# Reading an antibody interface, mutation by mutation

The starting design is an antibody Fv set against a largely helical surface of a death-on-curing family toxin, part of a type II toxin-antitoxin system from Bacteroidota.

Target sequence: MEYLTKKDIILINQMTIKQHGGNFVPPFNFLNESTVDYLIEAVGGELFGTPVYPKISDKAGLYMFNIISGHAFQDGNKRTGLEVVLLFLKLNDSILK

Starting design: VH: EVQLVESGGGLVQPGGSLRLSCAASGFTFSIYLIHWVRQAPGKGLEWVGAIILDFDSTNYADSVKGRFTISADTSKNTAYLQMNSLRAEDTAVYYCARLRGLYSFSAMAYWGQGTLVTVSS VL: DIQMTQSPSSLSASVGDRVTITCRASQVIDNDLAWYQQKPGKAPKLLIYAADKLQSGVPSRFSGSGSGTDFTLTISSLQPEDFATYYCQQYYDLPVTFGQGTKVEIK

Predicted complex (target, then binder):
Amino acid sequence: MEYLTKKDIILINQMTIKQHGGNFVPPFNFLNESTVDYLIEAVGGELFGTPVYPKISDKAGLYMFNIISGHAFQDGNKRTGLEVVLLFLKLNDSILK
Amino acid sequence: EVQLVESGGGLVQPGGSLRLSCAASGFTFSIYLIHWVRQAPGKGLEWVGAIILDFDSTNYADSVKGRFTISADTSKNTAYLQMNSLRAEDTAVYYCARLRGLYSFSAMAYWGQGTLVTVSS
Amino acid sequence: DIQMTQSPSSLSASVGDRVTITCRASQVIDNDLAWYQQKPGKAPKLLIYAADKLQSGVPSRFSGSGSGTDFTLTISSLQPEDFATYYCQQYYDLPVTFGQGTKVEIK
């Protein structure tokens, strides 16, 4: 299972703002950085060697929920969340046909 | 398995142009970041530039900015380095490389074999 | 741009020696540091990423340490195949930059 990092999510938001416009507050455009920190720890989390969120769809939901509903960034949360999920699924070969 | 193969190197006169190719296989090319790195004979490694394929976003080292252009054809799984206004100091082996991960969480884990560009009168 | 300074520029060592190479960044780069090995006529090979994480297939005698600005690559017991040039590289910010290299030679 391949995961996006915090730095990947930061870059995706930066690119989304660059391409589509929106407010950007340096250095990384965070509104709620802690929700991204939680997301990174939770998405690959295990308890006694067993994944806490074993289904890829549950992991995708964590990415989308924490970025969009968690208001991770000052702007571009919807586009950022969607792109993160699409990349996560492509990394793990789950958007097929 | 992840493979990168550079081609298009050769001898070129100062002021000339050359286009390098980086043919990729074994991974989903369209979502990754591709780097170009060069090494002058007997010297260290120097970053040339990169393309983030998903966003068609490019960045260049100051030493090549305005002279070199990175592009890609995702239908051919190939990145390109167009080199114009070549100088003697551009003489190097040129590598393409892919990160261990997507954009920022890892180093360059996958390298091609390199292609030699010689800029000489 | 972030300058990466390696020390020493070269060293001579015997098989079995403990070898230490240092790398210093001109600003804080957290743990966004990689180490590469390069043999003549070959592409660089990734050894260490994230300052201290061993790349798959790399022998456990290689280790990395450090964070912030000061980093170290250690070879705990030098083997004949370890004679090469070693580069550090930061990936904290663009342009990504490499140290000047450290050549490790057999004594």
């Amino acid at each position: 299972m391949e995961y996006l990092t915090k730095k990947d999510i930061i870059l995706i938001n930066q690119m989304t703002i660059k391409q589509h416009g929106g407010n950007f507050v340096p250095p990384f455009n965070f509104l709620n950085e802690s929700t991204v920190d939680y997301l990174i720890e939770a998405v690959g989390g295990e308890l006694f060697g067993t994944p806490v969120y074993p289904k890829i769809s549950d992991k995708a939901g964590l990415y989308m929920f924490n970025i969009i509903s968690g208001h991770a960034f000052q702007d571009g949360n919807k586009r950022t969340g969607l792109e993160v999920v699409l990349l996560f699924l492509k990394l793990n070969d789950s958007i097929l046909k | 398995e992840v493979q990168l193969v550079e081609s298009g190197g050769g001898l070129v006169q100062p002021g000339g142009s050359l286009r390098l190719s980086c043919a990729a296989s074994g991974f989903t090319f369209s979502i990754y970041l591709i780097h170009w790195v060069r090494q002058a004979p007997g010297k260290g490694l120097e970053w040339v530039g990169a393309i983030i394929l998903d966003f068609d976003s490019t960045n260049y080292a100051d030493s090549v900015k305005g002279r070199f252009t990175i592009s890609a054809d995702t239908s051919k799984n190939t990145a390109y380095l167009q080199m114009n206004s070549l100088r003697a100091e551009d003489t190097a082996v040129y590598y393409c490389a892919r990160l261990r991960g997507l954009y920022s969480f890892s180093a360059m884990a996958y390298w091609g074999q390199g292609t030699l560009v010689t800029v000489s009168s | 741009d972030i300058q990466m300074t390696q020390s020493p520029s070269s060293l001579s060592a015997s098989v079995g020696d403990r070898v230490t190479i240092t790398c210093r960044a001109s600003q804080v780069i957290d743990n966004d540091l990689a180490w590469y090995q390069q043999k003549p006529g070959k592409a660089p090979k990734l050894l260490i990423y994230a300052a201290d994480k061993l790349q798959s297939g790399v022998p456990s005698r290689f280790s990395g340490s450090g964070s912030g600005t000061d980093f170290t690559l250690t070879i705990s017991s030098l083997q004949p195949e370890d004679f090469a040039t070693y580069y550090c590289q930061q990936y904290y910010d663009l342009p990504v930059t490499f140290g000047q290299g450290t050549k490790v030679e057999i004594k």

Numbering runs sequentially along each chain. Antibody residues are marked VH or VL, and all others belong to the target. Every structure here is computed, and each verdict comes from a predicted interface rather than a measured affinity.

VH makes most of the contacts. In CDR-H1, VH I31 rests against L87, K90 and L91. In CDR-H2, VH I52 meets L11, VH D54 lies near E83, and VH F55 covers I12, M15, Q19 and E83. In CDR-H3, VH L102, Y103 and S104 lie across L4, K7, D8, L11, I12, L87 and L91. VL D32, in CDR-L1, forms a salt bridge with K7.

## VH F105→I

What happens when this CDR-H3 phenylalanine becomes a branched isoleucine?

Prediction: The variant ranks worse than the starting design. VH F105 has no stable contact with the target, yet without it the complex cannot be placed reliably. Direct contacts do not explain this; the ring may help shape the loop.

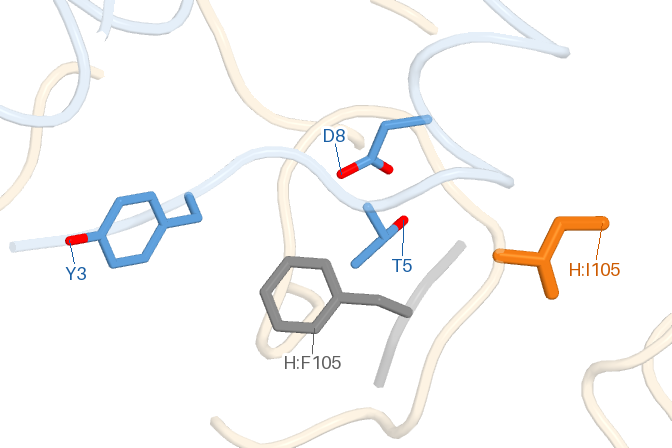
VH F105→I is overlaid on the earlier pose near target Y3, T5 and D8, with the old side chain gray, the new one orange and target residues blue. Only one of the repeated predictions is pictured each time, with dashes for its possible hydrogen bonds; some don't hold up in repeat predictions, and the text doesn't count them.

## VH F105→R

How does a positively charged arginine fare in the same place?

Prediction: It ranks far worse, and the binding pose is again uncertain. Since both a hydrophobic and a charged replacement lose ground, the aromatic ring itself may matter. VH F105 stays.

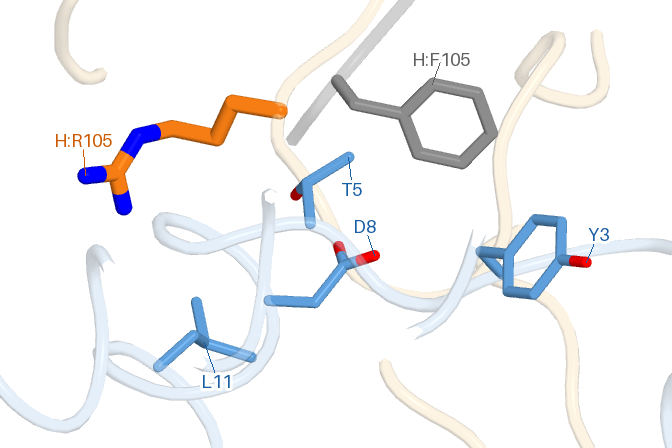
VH F105→R is overlaid on the earlier pose near target Y3, T5, D8 and L11.

## VH Y32→H

Does it matter if this CDR-H1 tyrosine becomes a smaller histidine?

Prediction: The ranking is essentially unchanged. Both rings only graze L91, so little appears to be gained or lost. The starting design remains the best design so far.

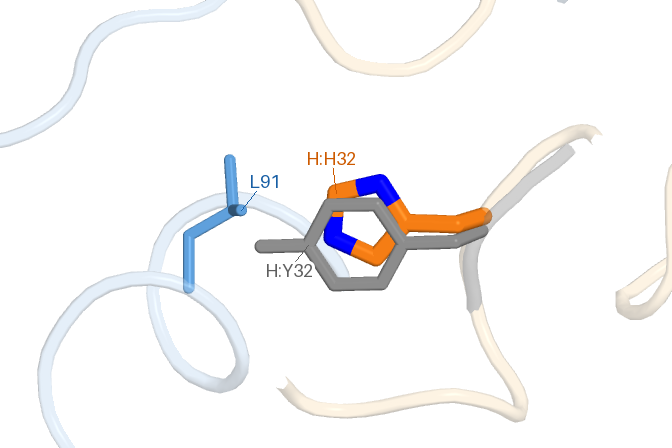
VH Y32→H is shown beside target L91.

## VH I31→E

What does glutamate do one position earlier in the loop?

Prediction: This mutation is expected to destabilize the complex greatly. VH I31 sits against L87, K90 and L91, while the variant has no dependable pose. Glutamate could in principle pair with K90, but a charge between two leucines probably costs more than such a pair repays.

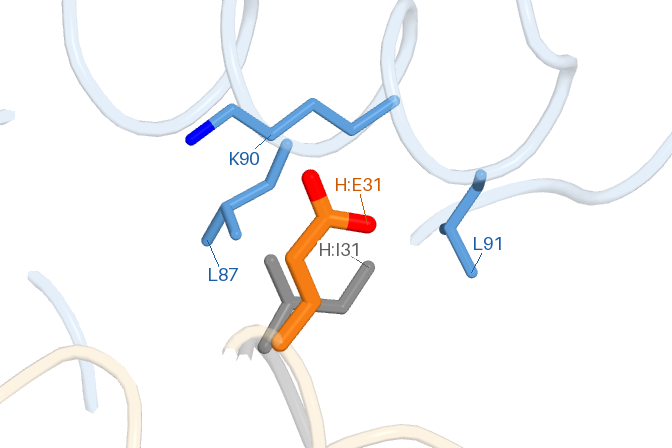
VH I31→E is overlaid on the earlier pose near target L87, K90 and L91.

## VH S104→H

What follows from exchanging this CDR-H3 serine for histidine?

Prediction: The variant ranks far worse. VH S104 nestles against K7 and makes a backbone hydrogen bond with D8; with histidine, no trustworthy arrangement emerges. A ring may be too bulky where the loop approaches the helix so closely.

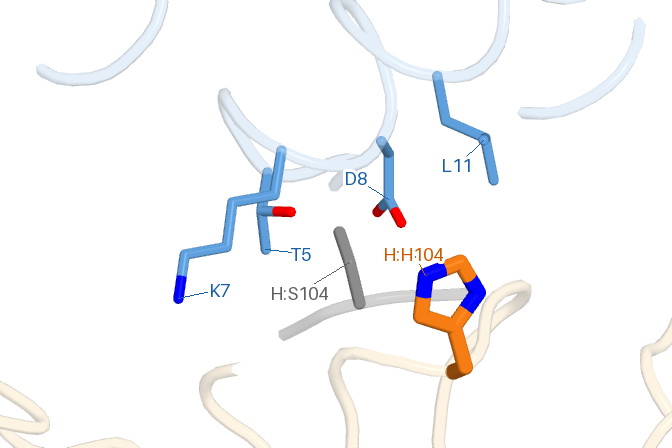
VH S104→H is shown near target T5, K7, D8 and L11.

## VH L102→R

How does the complex respond to arginine in place of this CDR-H3 leucine?

Prediction: It is predicted to be strongly destabilized. VH L102 joins a hydrophobic cluster of L4, L87 and L91, and arginine leaves the pose in doubt. Those leucines offer nothing to compensate a charge drawn out of water.

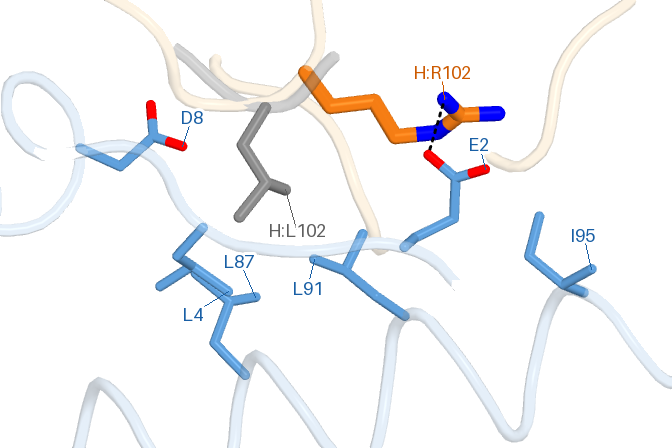
VH L102→R is shown near target E2, L4, D8, L87, L91 and I95.

## VH L102→M

And what about methionine, which is hydrophobic like leucine?

Prediction: This variant also ranks far worse. Its contacts with the three leucines cannot be modelled with confidence. Charge therefore cannot be the whole story at this position, and leucine's compact, branched shape probably matters. VH L102 is retained.

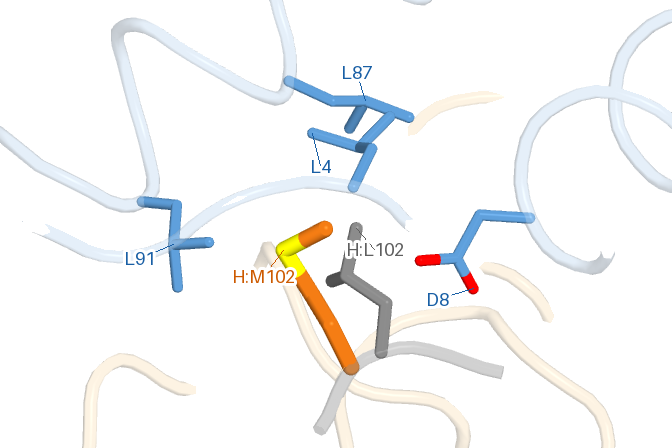
VH L102→M is shown near target L4, D8, L87 and L91.

## VH D54→H

What is the effect of turning this CDR-H2 aspartate into histidine?

Prediction: The variant ranks better and becomes the best design so far. VH D54 places a negative charge near the negative E83. Histidine hydrogen-bonds to E83 and also leans on L87. Relief of repulsion and the added contacts probably both contribute, though this mutation cannot separate them. VH H54 is carried forward.

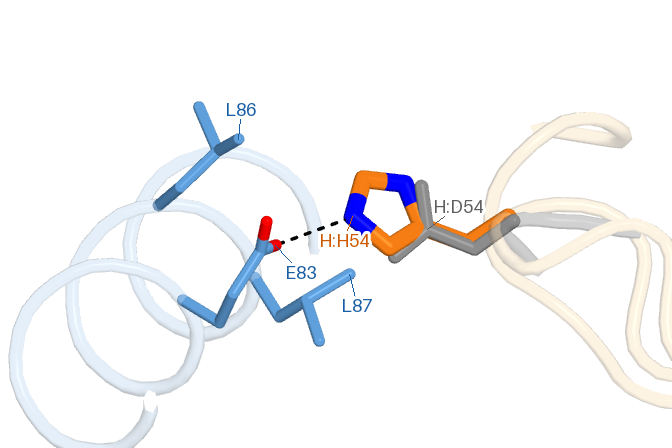
VH D54→H is shown with target E83, L86 and L87.

## VH S104→R

With VH H54 in place, how does arginine compare with serine in CDR-H3?

Prediction: It ranks worse than the best design so far. Serine's contacts with K7 and D8 vanish, and arginine finds no lasting partner. VH F105 now meets K7, and VH Y103 rests against D8 but loses its backbone hydrogen bond to it. VH I52 also leaves L11. The interface appears to rearrange around the larger side chain.

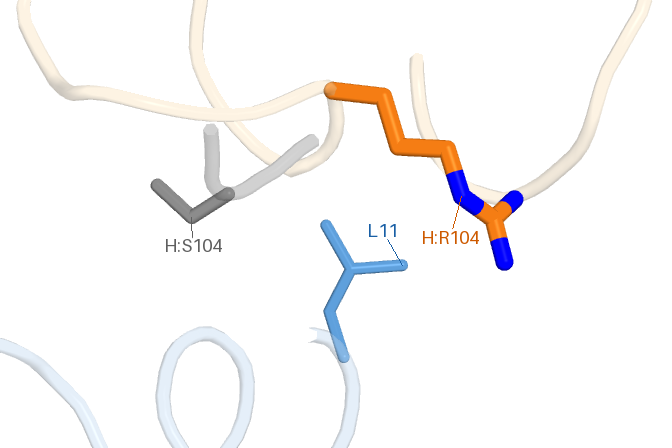
VH S104→R is shown near target L11, with the earlier binder overlaid on the new pose.

## VH F55→R

What if this CDR-H2 phenylalanine gives way to arginine?

Prediction: Substantial destabilization of the complex is expected. In the best design so far, VH F55 covers I12, M15 and Q19 and makes a backbone hydrogen bond with Q19. The variant yields no reliable pose. Although E83 is nearby, this patch seems to need a broad nonpolar face more than a positive charge.

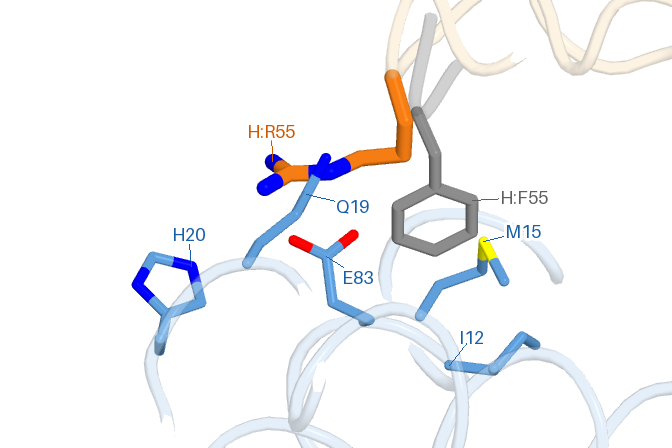
VH F55→R is overlaid on the earlier pose near target I12, M15, Q19, H20 and E83.

## VH I52→L

Does swapping isoleucine for its isomer in CDR-H2 make a difference?

Prediction: The leucine variant ranks worse. VH I52 touches L11, whereas leucine touches M15 instead, and VH Y32 settles against L91. The side chains differ only in where they branch, which suggests that isoleucine's shape suits this spot better.

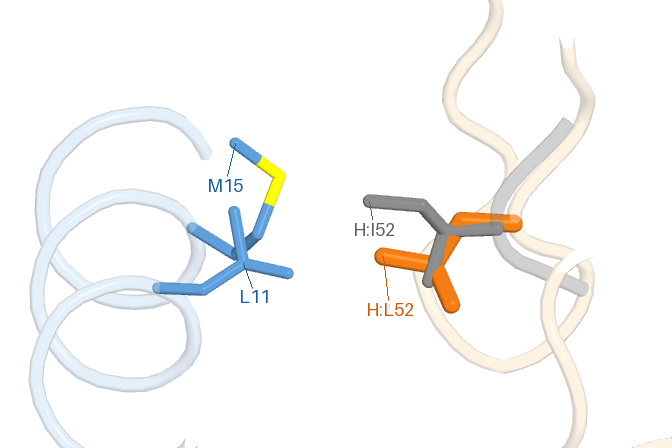
VH I52→L is shown with target L11 and M15.

## VH Y103→W

How does tryptophan compare with this CDR-H3 tyrosine?

Prediction: The mutation is predicted to destabilize the complex. Tryptophan keeps the packing against L11, I12 and L87 but loses the backbone hydrogen bond with D8. Elsewhere, VH F55 loses its hydrogen bond with Q19, VH I52 leaves L11, and VH Y32 and L102 take over from VH I31 at L91. The larger ring probably nudges several loops out of register.

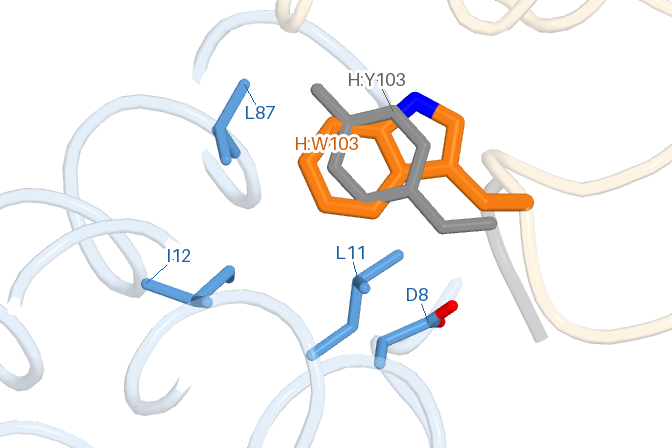
VH Y103→W is shown with target D8, L11, I12 and L87.

## VH I31→Y

What does an aromatic tyrosine do in place of the CDR-H1 isoleucine?

Prediction: The result ranks far worse. Isoleucine's fit against L87, K90 and L91 gives way to an unresolved pose. Together with the glutamate variant, this suggests a site that prefers a compact, nonpolar side chain.

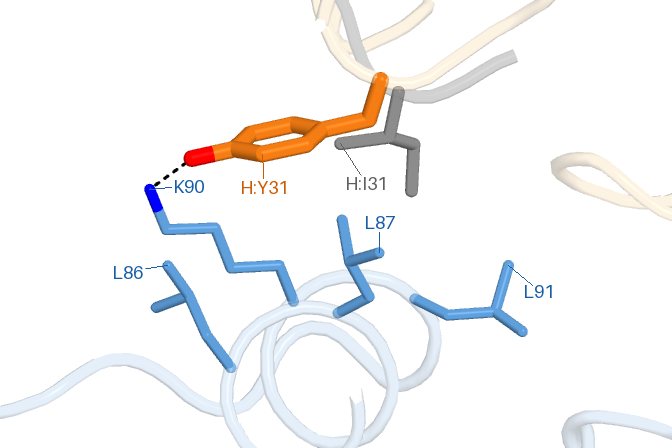
VH I31→Y is shown near target L86, L87, K90 and L91.

## VH S104→I

Where does isoleucine rank as a replacement for the CDR-H3 serine?

Prediction: It ranks far worse, with no credible pose to replace serine's approach to K7 and D8. Histidine, arginine and isoleucine differ in chemistry, but all are larger than serine and lack its hydroxyl. Either feature could explain why VH S104 is preferred.

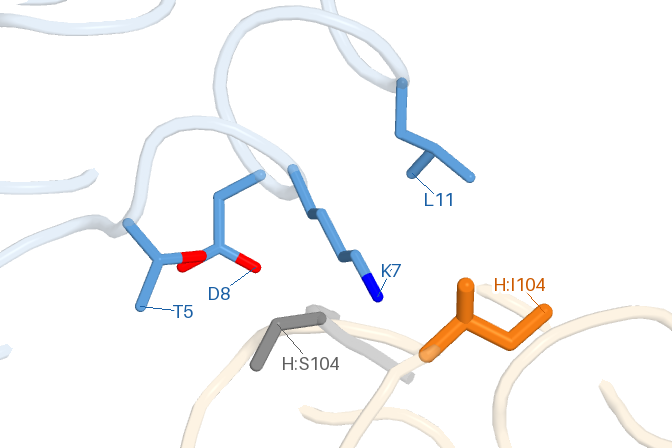
VH S104→I is overlaid on the earlier pose near target T5, K7, D8 and L11.

## VH Y32→R

What happens when the CDR-H1 tyrosine becomes arginine?

Prediction: This mutation is predicted to stabilize the complex, and it is kept. Tyrosine only brushes L91, while arginine forms a salt bridge with E2, in a target loop. Histidine makes no such pair here, so length and positive charge together are the likely advantage.

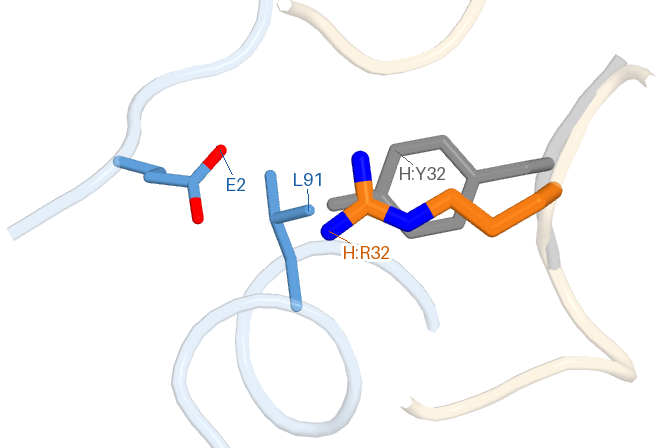
VH Y32→R is shown with target E2 and L91.

## What this target wants from a binder

The best design overall carries VH D54→H and VH Y32→R. It ranks far better than the start, although its predicted interface is only moderately certain.

Final design: VH: EVQLVESGGGLVQPGGSLRLSCAASGFTFSIRLIHWVRQAPGKGLEWVGAIILHFDSTNYADSVKGRFTISADTSKNTAYLQMNSLRAEDTAVYYCARLRGLYSFSAMAYWGQGTLVTVSS VL: DIQMTQSPSSLSASVGDRVTITCRASQVIDNDLAWYQQKPGKAPKLLIYAADKLQSGVPSRFSGSGSGTDFTLTISSLQPEDFATYYCQQYYDLPVTFGQGTKVEIK

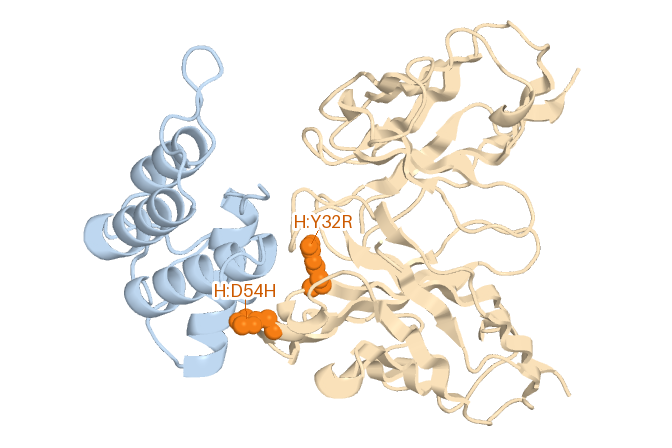
The whole final complex is shown with the target pale blue, the antibody pale orange and the mutated side chains as orange spheres.

The predictions favor closely fitted hydrophobic side chains across the center of the site. In the final model, VH I31 meets L87, K90 and L91, VH L102 meets L4, and VH I52 and Y103 meet L11. The ring of VH F55 covers I12, M15 and Q19. VH F105 is also preferred, perhaps for loop support.

Around that center, they favor complementary polar groups: arginine at VH 32 for E2, and histidine at VH 54 for E83. A small serine at VH 104 hydrogen-bonds to T5 and D8 in the final model. VL D32 keeps its salt bridge with K7, though no variant tests it.

The predictions disfavor an acid beside E83, charges on the hydrophobic patches, and extra bulk at VH 31, 103 or 104. Even conservative swaps at VH 52 and 102 rank worse, so shape appears to matter alongside hydrophobicity.